# Designing a nanobody against an Acidobacteriaceae response regulator

The target is a response regulator from an Acidobacteriaceae bacterium, possibly a single domain of it: MKVLVADDDRDQLSLRCMLLGRSGFETLPAGTAAFALDLAAAHRPSCAVLDLRFPTRERGLQLIRDLKALDPALRIVVLTGADAHRLAQAPEKTLIDAIITKGSPSSALIEKLRAFASQPGCDG

The starting nanobody, numbered sequentially rather than by an antibody scheme, is: QVQLVESGGGLVQAGGSLRLSCAASGRLTIDQVIGWFRQAPGKEREFVAAIFLINNLTYYADSVKGRFTISRDNAKNTVYLQMNSLKPEDTAVYYCAAVDITYYYGGDAERFEYWGQGTQVTVSS

Predicted complex (target, then binder):
Amino acid sequence: MKVLVADDDRDQLSLRCMLLGRSGFETLPAGTAAFALDLAAAHRPSCAVLDLRFPTRERGLQLIRDLKALDPALRIVVLTGADAHRLAQAPEKTLIDAIITKGSPSSALIEKLRAFASQPGCDG
Amino acid sequence: QVQLVESGGGLVQAGGSLRLSCAASGRLTIDQVIGWFRQAPGKEREFVAAIFLINNLTYYADSVKGRFTISRDNAKNTVYLQMNSLKPEDTAVYYCAAVDITYYYGGDAERFEYWGQGTQVTVSS
Repeated sequence: MKVLVADDDRDQLSLRCMLLGRSGFETLPAGTAAFALDLAAAHRPSCAVLDLRFPTRERGLQLIRDLKALDPALRIVVLTGADAHRLAQAPEKTLIDAIITKGSPSSALIEKLRAFASQPGCDG
Repeated sequence: QVQLVESGGGLVQAGGSLRLSCAASGRLTIDQVIGWFRQAPGKEREFVAAIFLINNLTYYADSVKGRFTISRDNAKNTVYLQMNSLKPEDTAVYYCAAVDITYYYGGDAERFEYWGQGTQVTVSS
């Protein structure tokens, strides 16, 4: 399963790619929203794992909208810090398939992605 | 800091092969992308190939797809460009370059932070 990984923090992007790679996912790393969209268009990944602040919350929300416009079937997992409550209030929450709080065990992300990989497509 | 040194260039007849090496004097980290670029006389530097060190994801310019292969040897801190089926239009100075994974965008040379000195490849007809 191909997973787009978007984070403008070098250490986090690399760590996440290593984590998911060790778990059997093919990762597509992007440090900018523009490159994330190019990768999504070219590779058509099944899931995206996005830091909400990319580099700001507003730019992260814009990326979520752009990715869903590009590929409505793309499942979006958002990683967020203490802002989970504010994200639940955002109109974009309807575009997000999972929210994982930073600091959660690394297995939480892996289990969520595996659950998506085992699901057939949407019921028509 | 990373210093990059290219080697393996030379003169070869059309249809032949060369393998270029890009050796790093500092440690390459998994958070870097290594690219090969080339510049022919009177032309702008153009993207050839790139490899993401984190997962070995690779990209190639259309002009070299199927003929060139980028690879790495983790043990030797070295990235290679295998060039097969060489053509006279492949004649150029070939440069190795490195960029942080978060700055990489589509082989844009202006994004690359560290550059080697270059190695000449000349393909005769």

All structures and binding effects here are computed predictions, not measurements.

## Contacts across the three CDRs

In the binder, Y59 hydrogen-bonds to target H43, I101 rests on target L13 and P29, and T102 sits against target D8, R10, L13 and G31. Could Y59E+I101Y+T102Y boost binding? No, predicted binding falls sharply, and no reliable pose emerges. Two added rings may crowd the interface, but the three mutations cannot be judged separately.

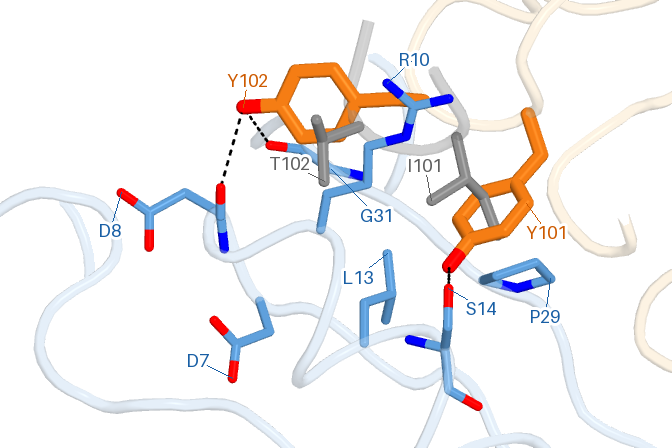
Binder mutations I101Y and T102Y near target R10, L13 and P29, with old side chains gray, new ones orange and target residues blue. Throughout, dashed lines are the polar contacts of just the one model drawn; a bond that most other predictions lack is treated as absent in the text.

Binder D31, in CDR1, forms a salt bridge with target R10 but lies near the like-charged target D11. Could D31P give a tighter hold? No, the predicted hold is looser, and the pose becomes uncertain. Proline offers no polar side chain to these neighbors and may also constrain the loop.

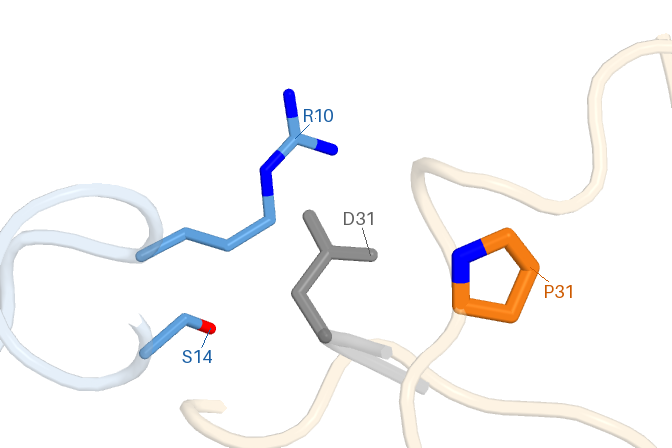
D31P overlaid on the earlier pose, beside target R10 and S14.

Binder I54, in CDR2, packs against C17 and M18 on a target helix. What is the expected effect of I54T? It is expected to diminish binding greatly, leaving no dependable pose. Threonine's hydroxyl is probably a poor match for these nonpolar, sulfur-containing side chains.

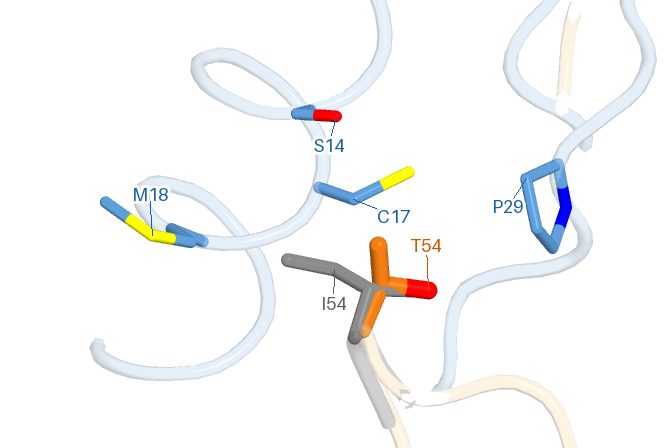
I54T overlaid on the earlier pose, beside target S14, C17 and M18.

Binder F52 lies against target P29 and F35, while I54 meets the C17 helix and T102 the patch around R10. How does binding shift, if at all, with F52V+I54Y+T102K? The prediction shifts far downward, with no settled pose. Lysine beside the positive R10 is one suspect, and the bulkier tyrosine is another.

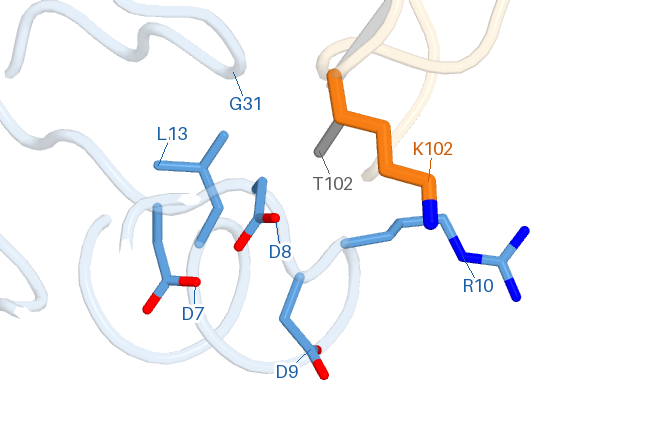
T102K overlaid on the earlier pose, among target D8, R10, L13 and G31.

Binder G106 only grazes target F35, whereas Y59 bonds to target H43 and T102 lies by target L13. With Y59T+T102N+G106T, would binding remain the same? No, it is predicted to decrease steeply, and the binder cannot be placed reliably. Any of the three could be responsible, and the current lead is still the starting design.

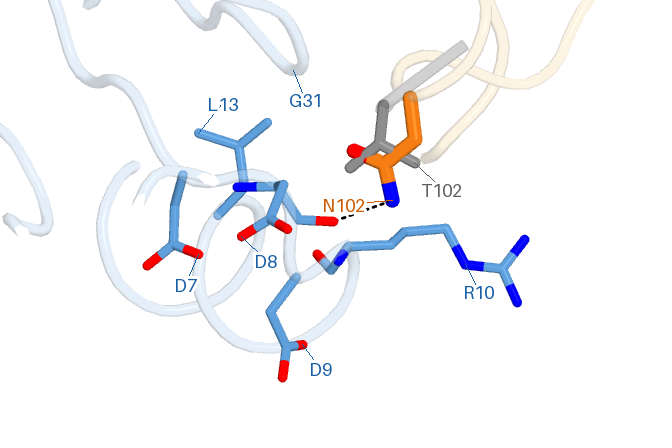
T102N among target D8, R10, L13 and G31.

## CDR2 and its neighbors on the target

Does F52W, which enlarges the binder's ring against target P29 and F35, affect binding? It seems to: modelled binding weakens severely, without a trustworthy pose. Tryptophan may simply be too large for the space.

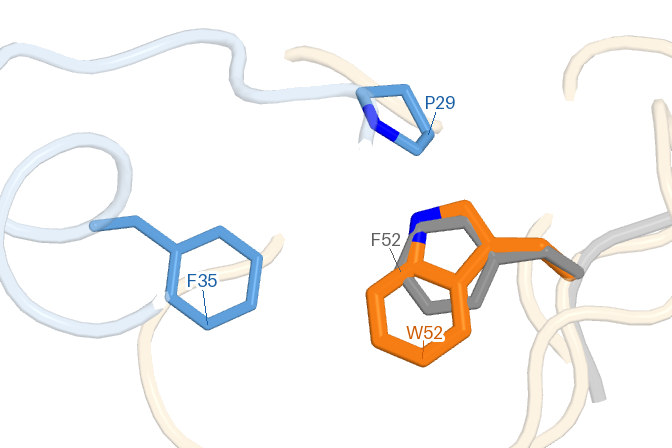
F52W beside target P29 and F35.

Could I54V, trimming a carbon from the binder side chain on target C17 and M18, boost binding? Yes, it likely does, and this variant becomes the current lead. V54 packs on target S14 and C17, and binder I30 also reaches S14. Valine has nearly the shape of threonine, so their opposite results suggest that this spot prefers a compact, nonpolar group.

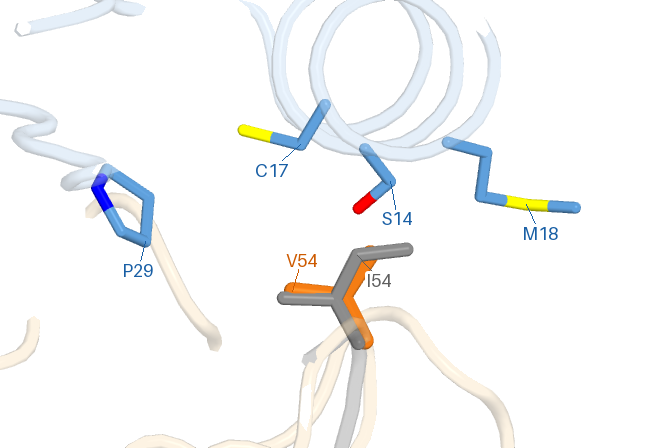
I54V beside target S14, C17 and M18.

Binder L57 rests on L28 in a target strand. Could L57F give a tighter hold? No, the modelled hold is looser, so leucine stays. The ring touches target L28, P29, L39 and H43, and other contacts rearrange: binder Y59 gains target F35 but loses its hydrogen bond to H43, while binder I30 leaves target S14. The extra bulk may cost more nearby than it gains locally.

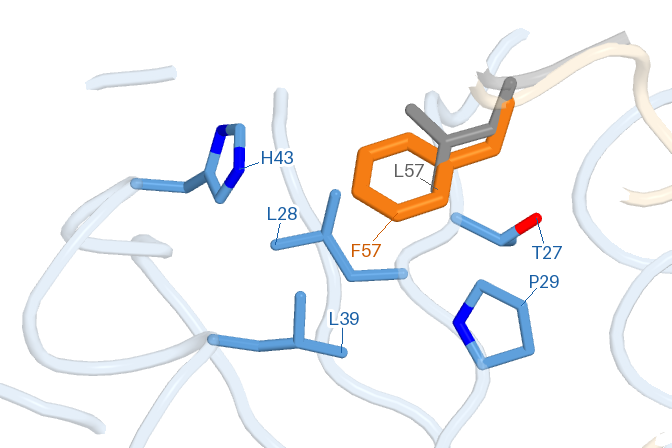
L57F beside target L28, P29, L39 and H43.

## CDR3 between target R10 and F35

In the current lead, binder T102 contacts target D8, R10 and G31. What is the expected effect of T102V? It is expected to enhance binding, and it is carried forward alongside V54. Valine keeps those contacts and adds target L13. Replacing a hydroxyl with a methyl probably suits that leucine without demanding more room.

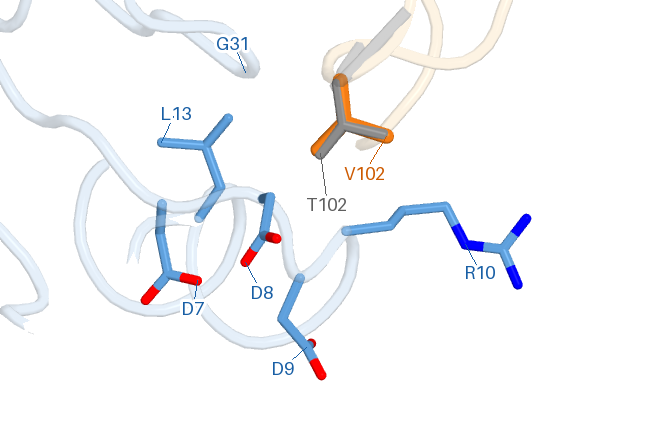
T102V among target D8, R10, L13 and G31.

How does binding shift with G106I, where the binder's glycine just brushes target F35? It shifts far downward in the prediction, and no convincing pose remains. So faint a contact explains little, but the loop may need glycine's flexibility or small size.

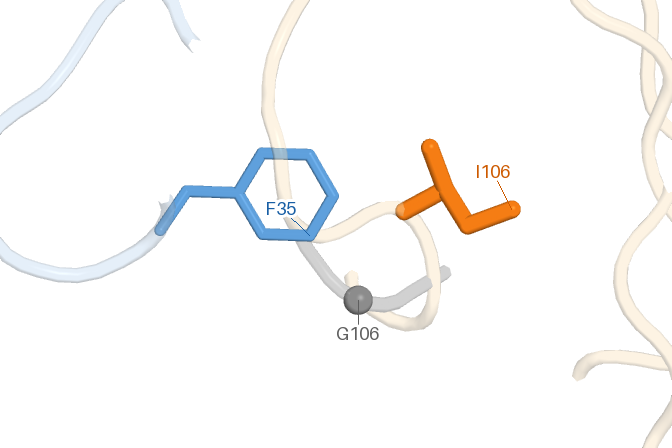
G106I overlaid on the earlier pose, beside target F35.

Binder I101 spans target L13 and P29. If I101N were the only difference from the current lead, would binding remain the same? No, predicted binding drops heavily. N101 hydrogen-bonds to target S14 but gives up both packing contacts, and binder Y59 stops packing on target H43. The new bond apparently cannot repay the lost hydrophobic contact.

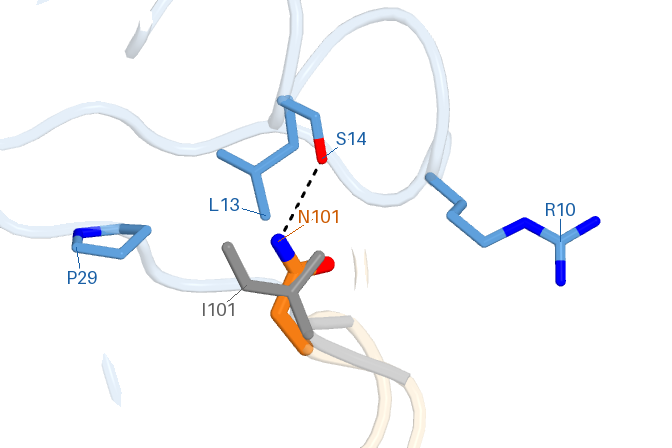
I101N beside target L13, S14 and P29.

## The R10 helix, the F35 patch and the periphery

Binder D31 pairs with target R10 close to D11, F52 covers target P29 and F35, and Y103 has no lasting target contact. Does D31N+F52V+Y103R affect binding? It seems to: predicted binding improves, and all three mutations join the current lead.

N31 gives up the salt bridge but still packs on R10, and it hydrogen-bonds to target D11 and S14. V52 hardly reaches P29, and R103 makes no consistent contact. Elsewhere, binder Y59 trades target H43 for L39, binder I101 gains target R10, and binder I30 leaves target M18. Turning repulsion from D11 into a hydrogen bond is a plausible benefit, though no variant isolates it.

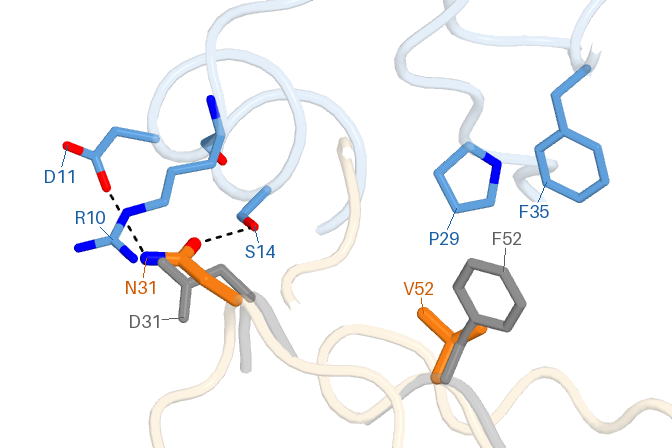
D31N and F52V near target R10, D11, S14, P29 and F35.

Binder F112, in CDR3, makes no sustained contact with the target. Could F112Y boost binding? No, binding likely stays level, and F112 is kept. Tyrosine does not engage the target either, so its hydroxyl presumably has little to offer.

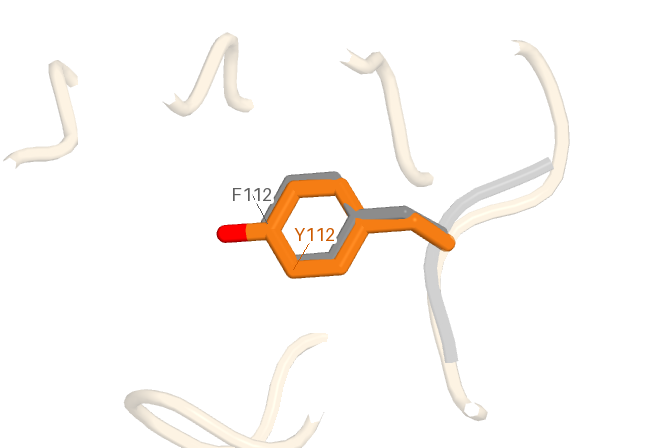
F112Y, with no target residue close enough to draw.

Binder Y104 packs against target F35. Could Y104D give a tighter hold? No, the predicted hold is far looser, and the pose is no longer reliable. Aspartate removes an aromatic contact and may bring negative charge too near target D38.

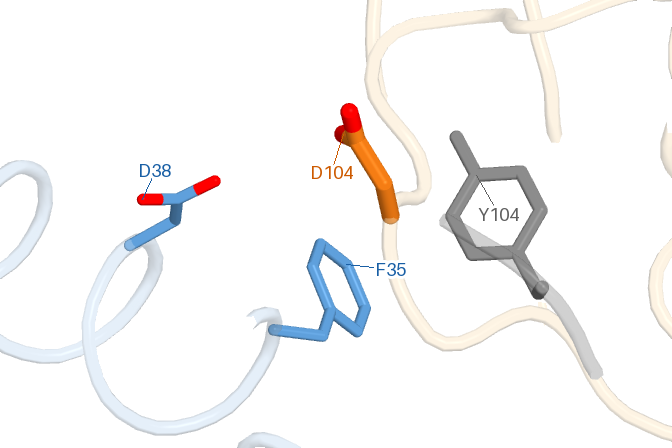
Y104D overlaid on the earlier pose, beside target F35 and D38.

Binder N31 rests on target R10 and bonds to D11 and S14, V52 skims target P29, and L57 lies on target L28. What is the expected effect of N31Y+V52I+L57A? It is expected to diminish binding greatly. Y31 packs on R10, D11 and S14 but keeps only the D11 hydrogen bond. I52 packs on P29, while A57 loses hold of L28. Binder Y59 also leaves target L39, and binder I101 leaves R10. These losses may outweigh the added packing, but no single mutation can be blamed.

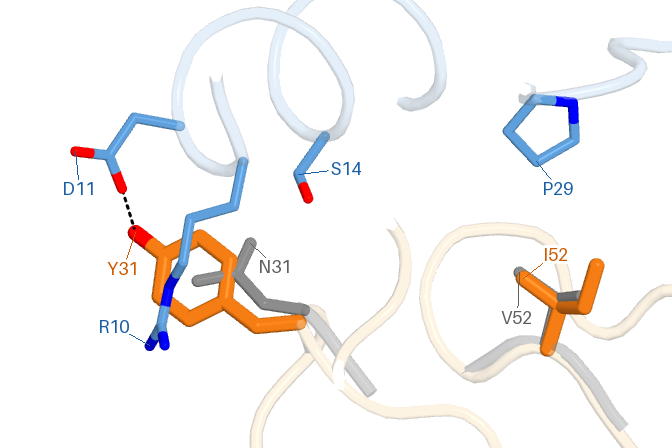
N31Y and V52I near target R10, D11, S14 and P29.

Binder Q32, in CDR1, has no stable contact with the target. How does binding shift with Q32Y? Predicted binding stays about where it is, and Q32 remains. The tyrosine only brushes target R10, probably too lightly to matter.

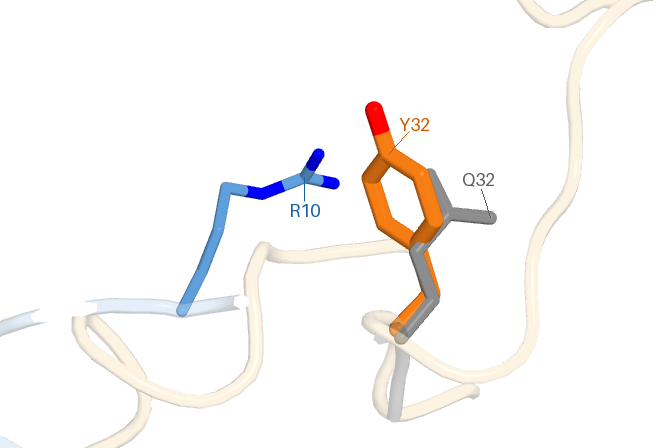
Q32Y beside target R10.

## What the target wants from a binder

The best design carries D31N+F52V+I54V+T102V+Y103R. It has a confidently modelled interface and is predicted to bind far better than the start: QVQLVESGGGLVQAGGSLRLSCAASGRLTINQVIGWFRQAPGKEREFVAAIVLVNNLTYYADSVKGRFTISRDNAKNTVYLQMNSLKPEDTAVYYCAAVDIVRYYGGDAERFEYWGQGTQVTVSS

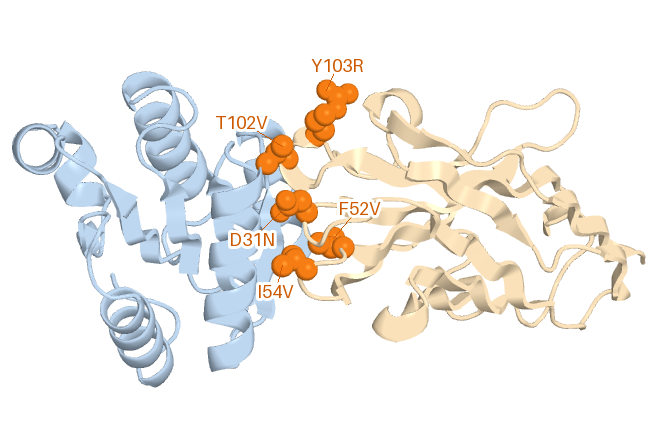
The final complex, with the target pale blue, the binder pale orange and side chains that differ from the start as orange spheres.

The predictions favor compact, nonpolar side chains against the target helix running from R10 to M18. In the final model, binder V54 meets target S14, C17 and M18, binder I101 meets R10, L13 and P29, and binder V102 meets D8, R10, L13 and G31. They also favor an aromatic ring at binder position 104 against target F35, leucine at 57 against target L28, and glycine at 106.

At binder position 31, a neutral amide bonding to target D11 and S14 appears suitable, although it arrives together with V52 and R103. Binder Y59 ends up resting on target L39. Three further anchors persist but are never varied: binder N55 hydrogen-bonds to target T27, binder D100 forms a salt bridge with target R10, and binder Y105 packs on target A34 and F35 while bonding to D38.

The predictions argue against polar replacements at binder positions 54, 101 and 104, proline at 31, and added bulk such as W52, F57 or I106. Tyrosine at the peripheral positions 32 and 112 makes little predicted difference. Overall, they favor matching each patch in size and polarity over simply touching more of the target.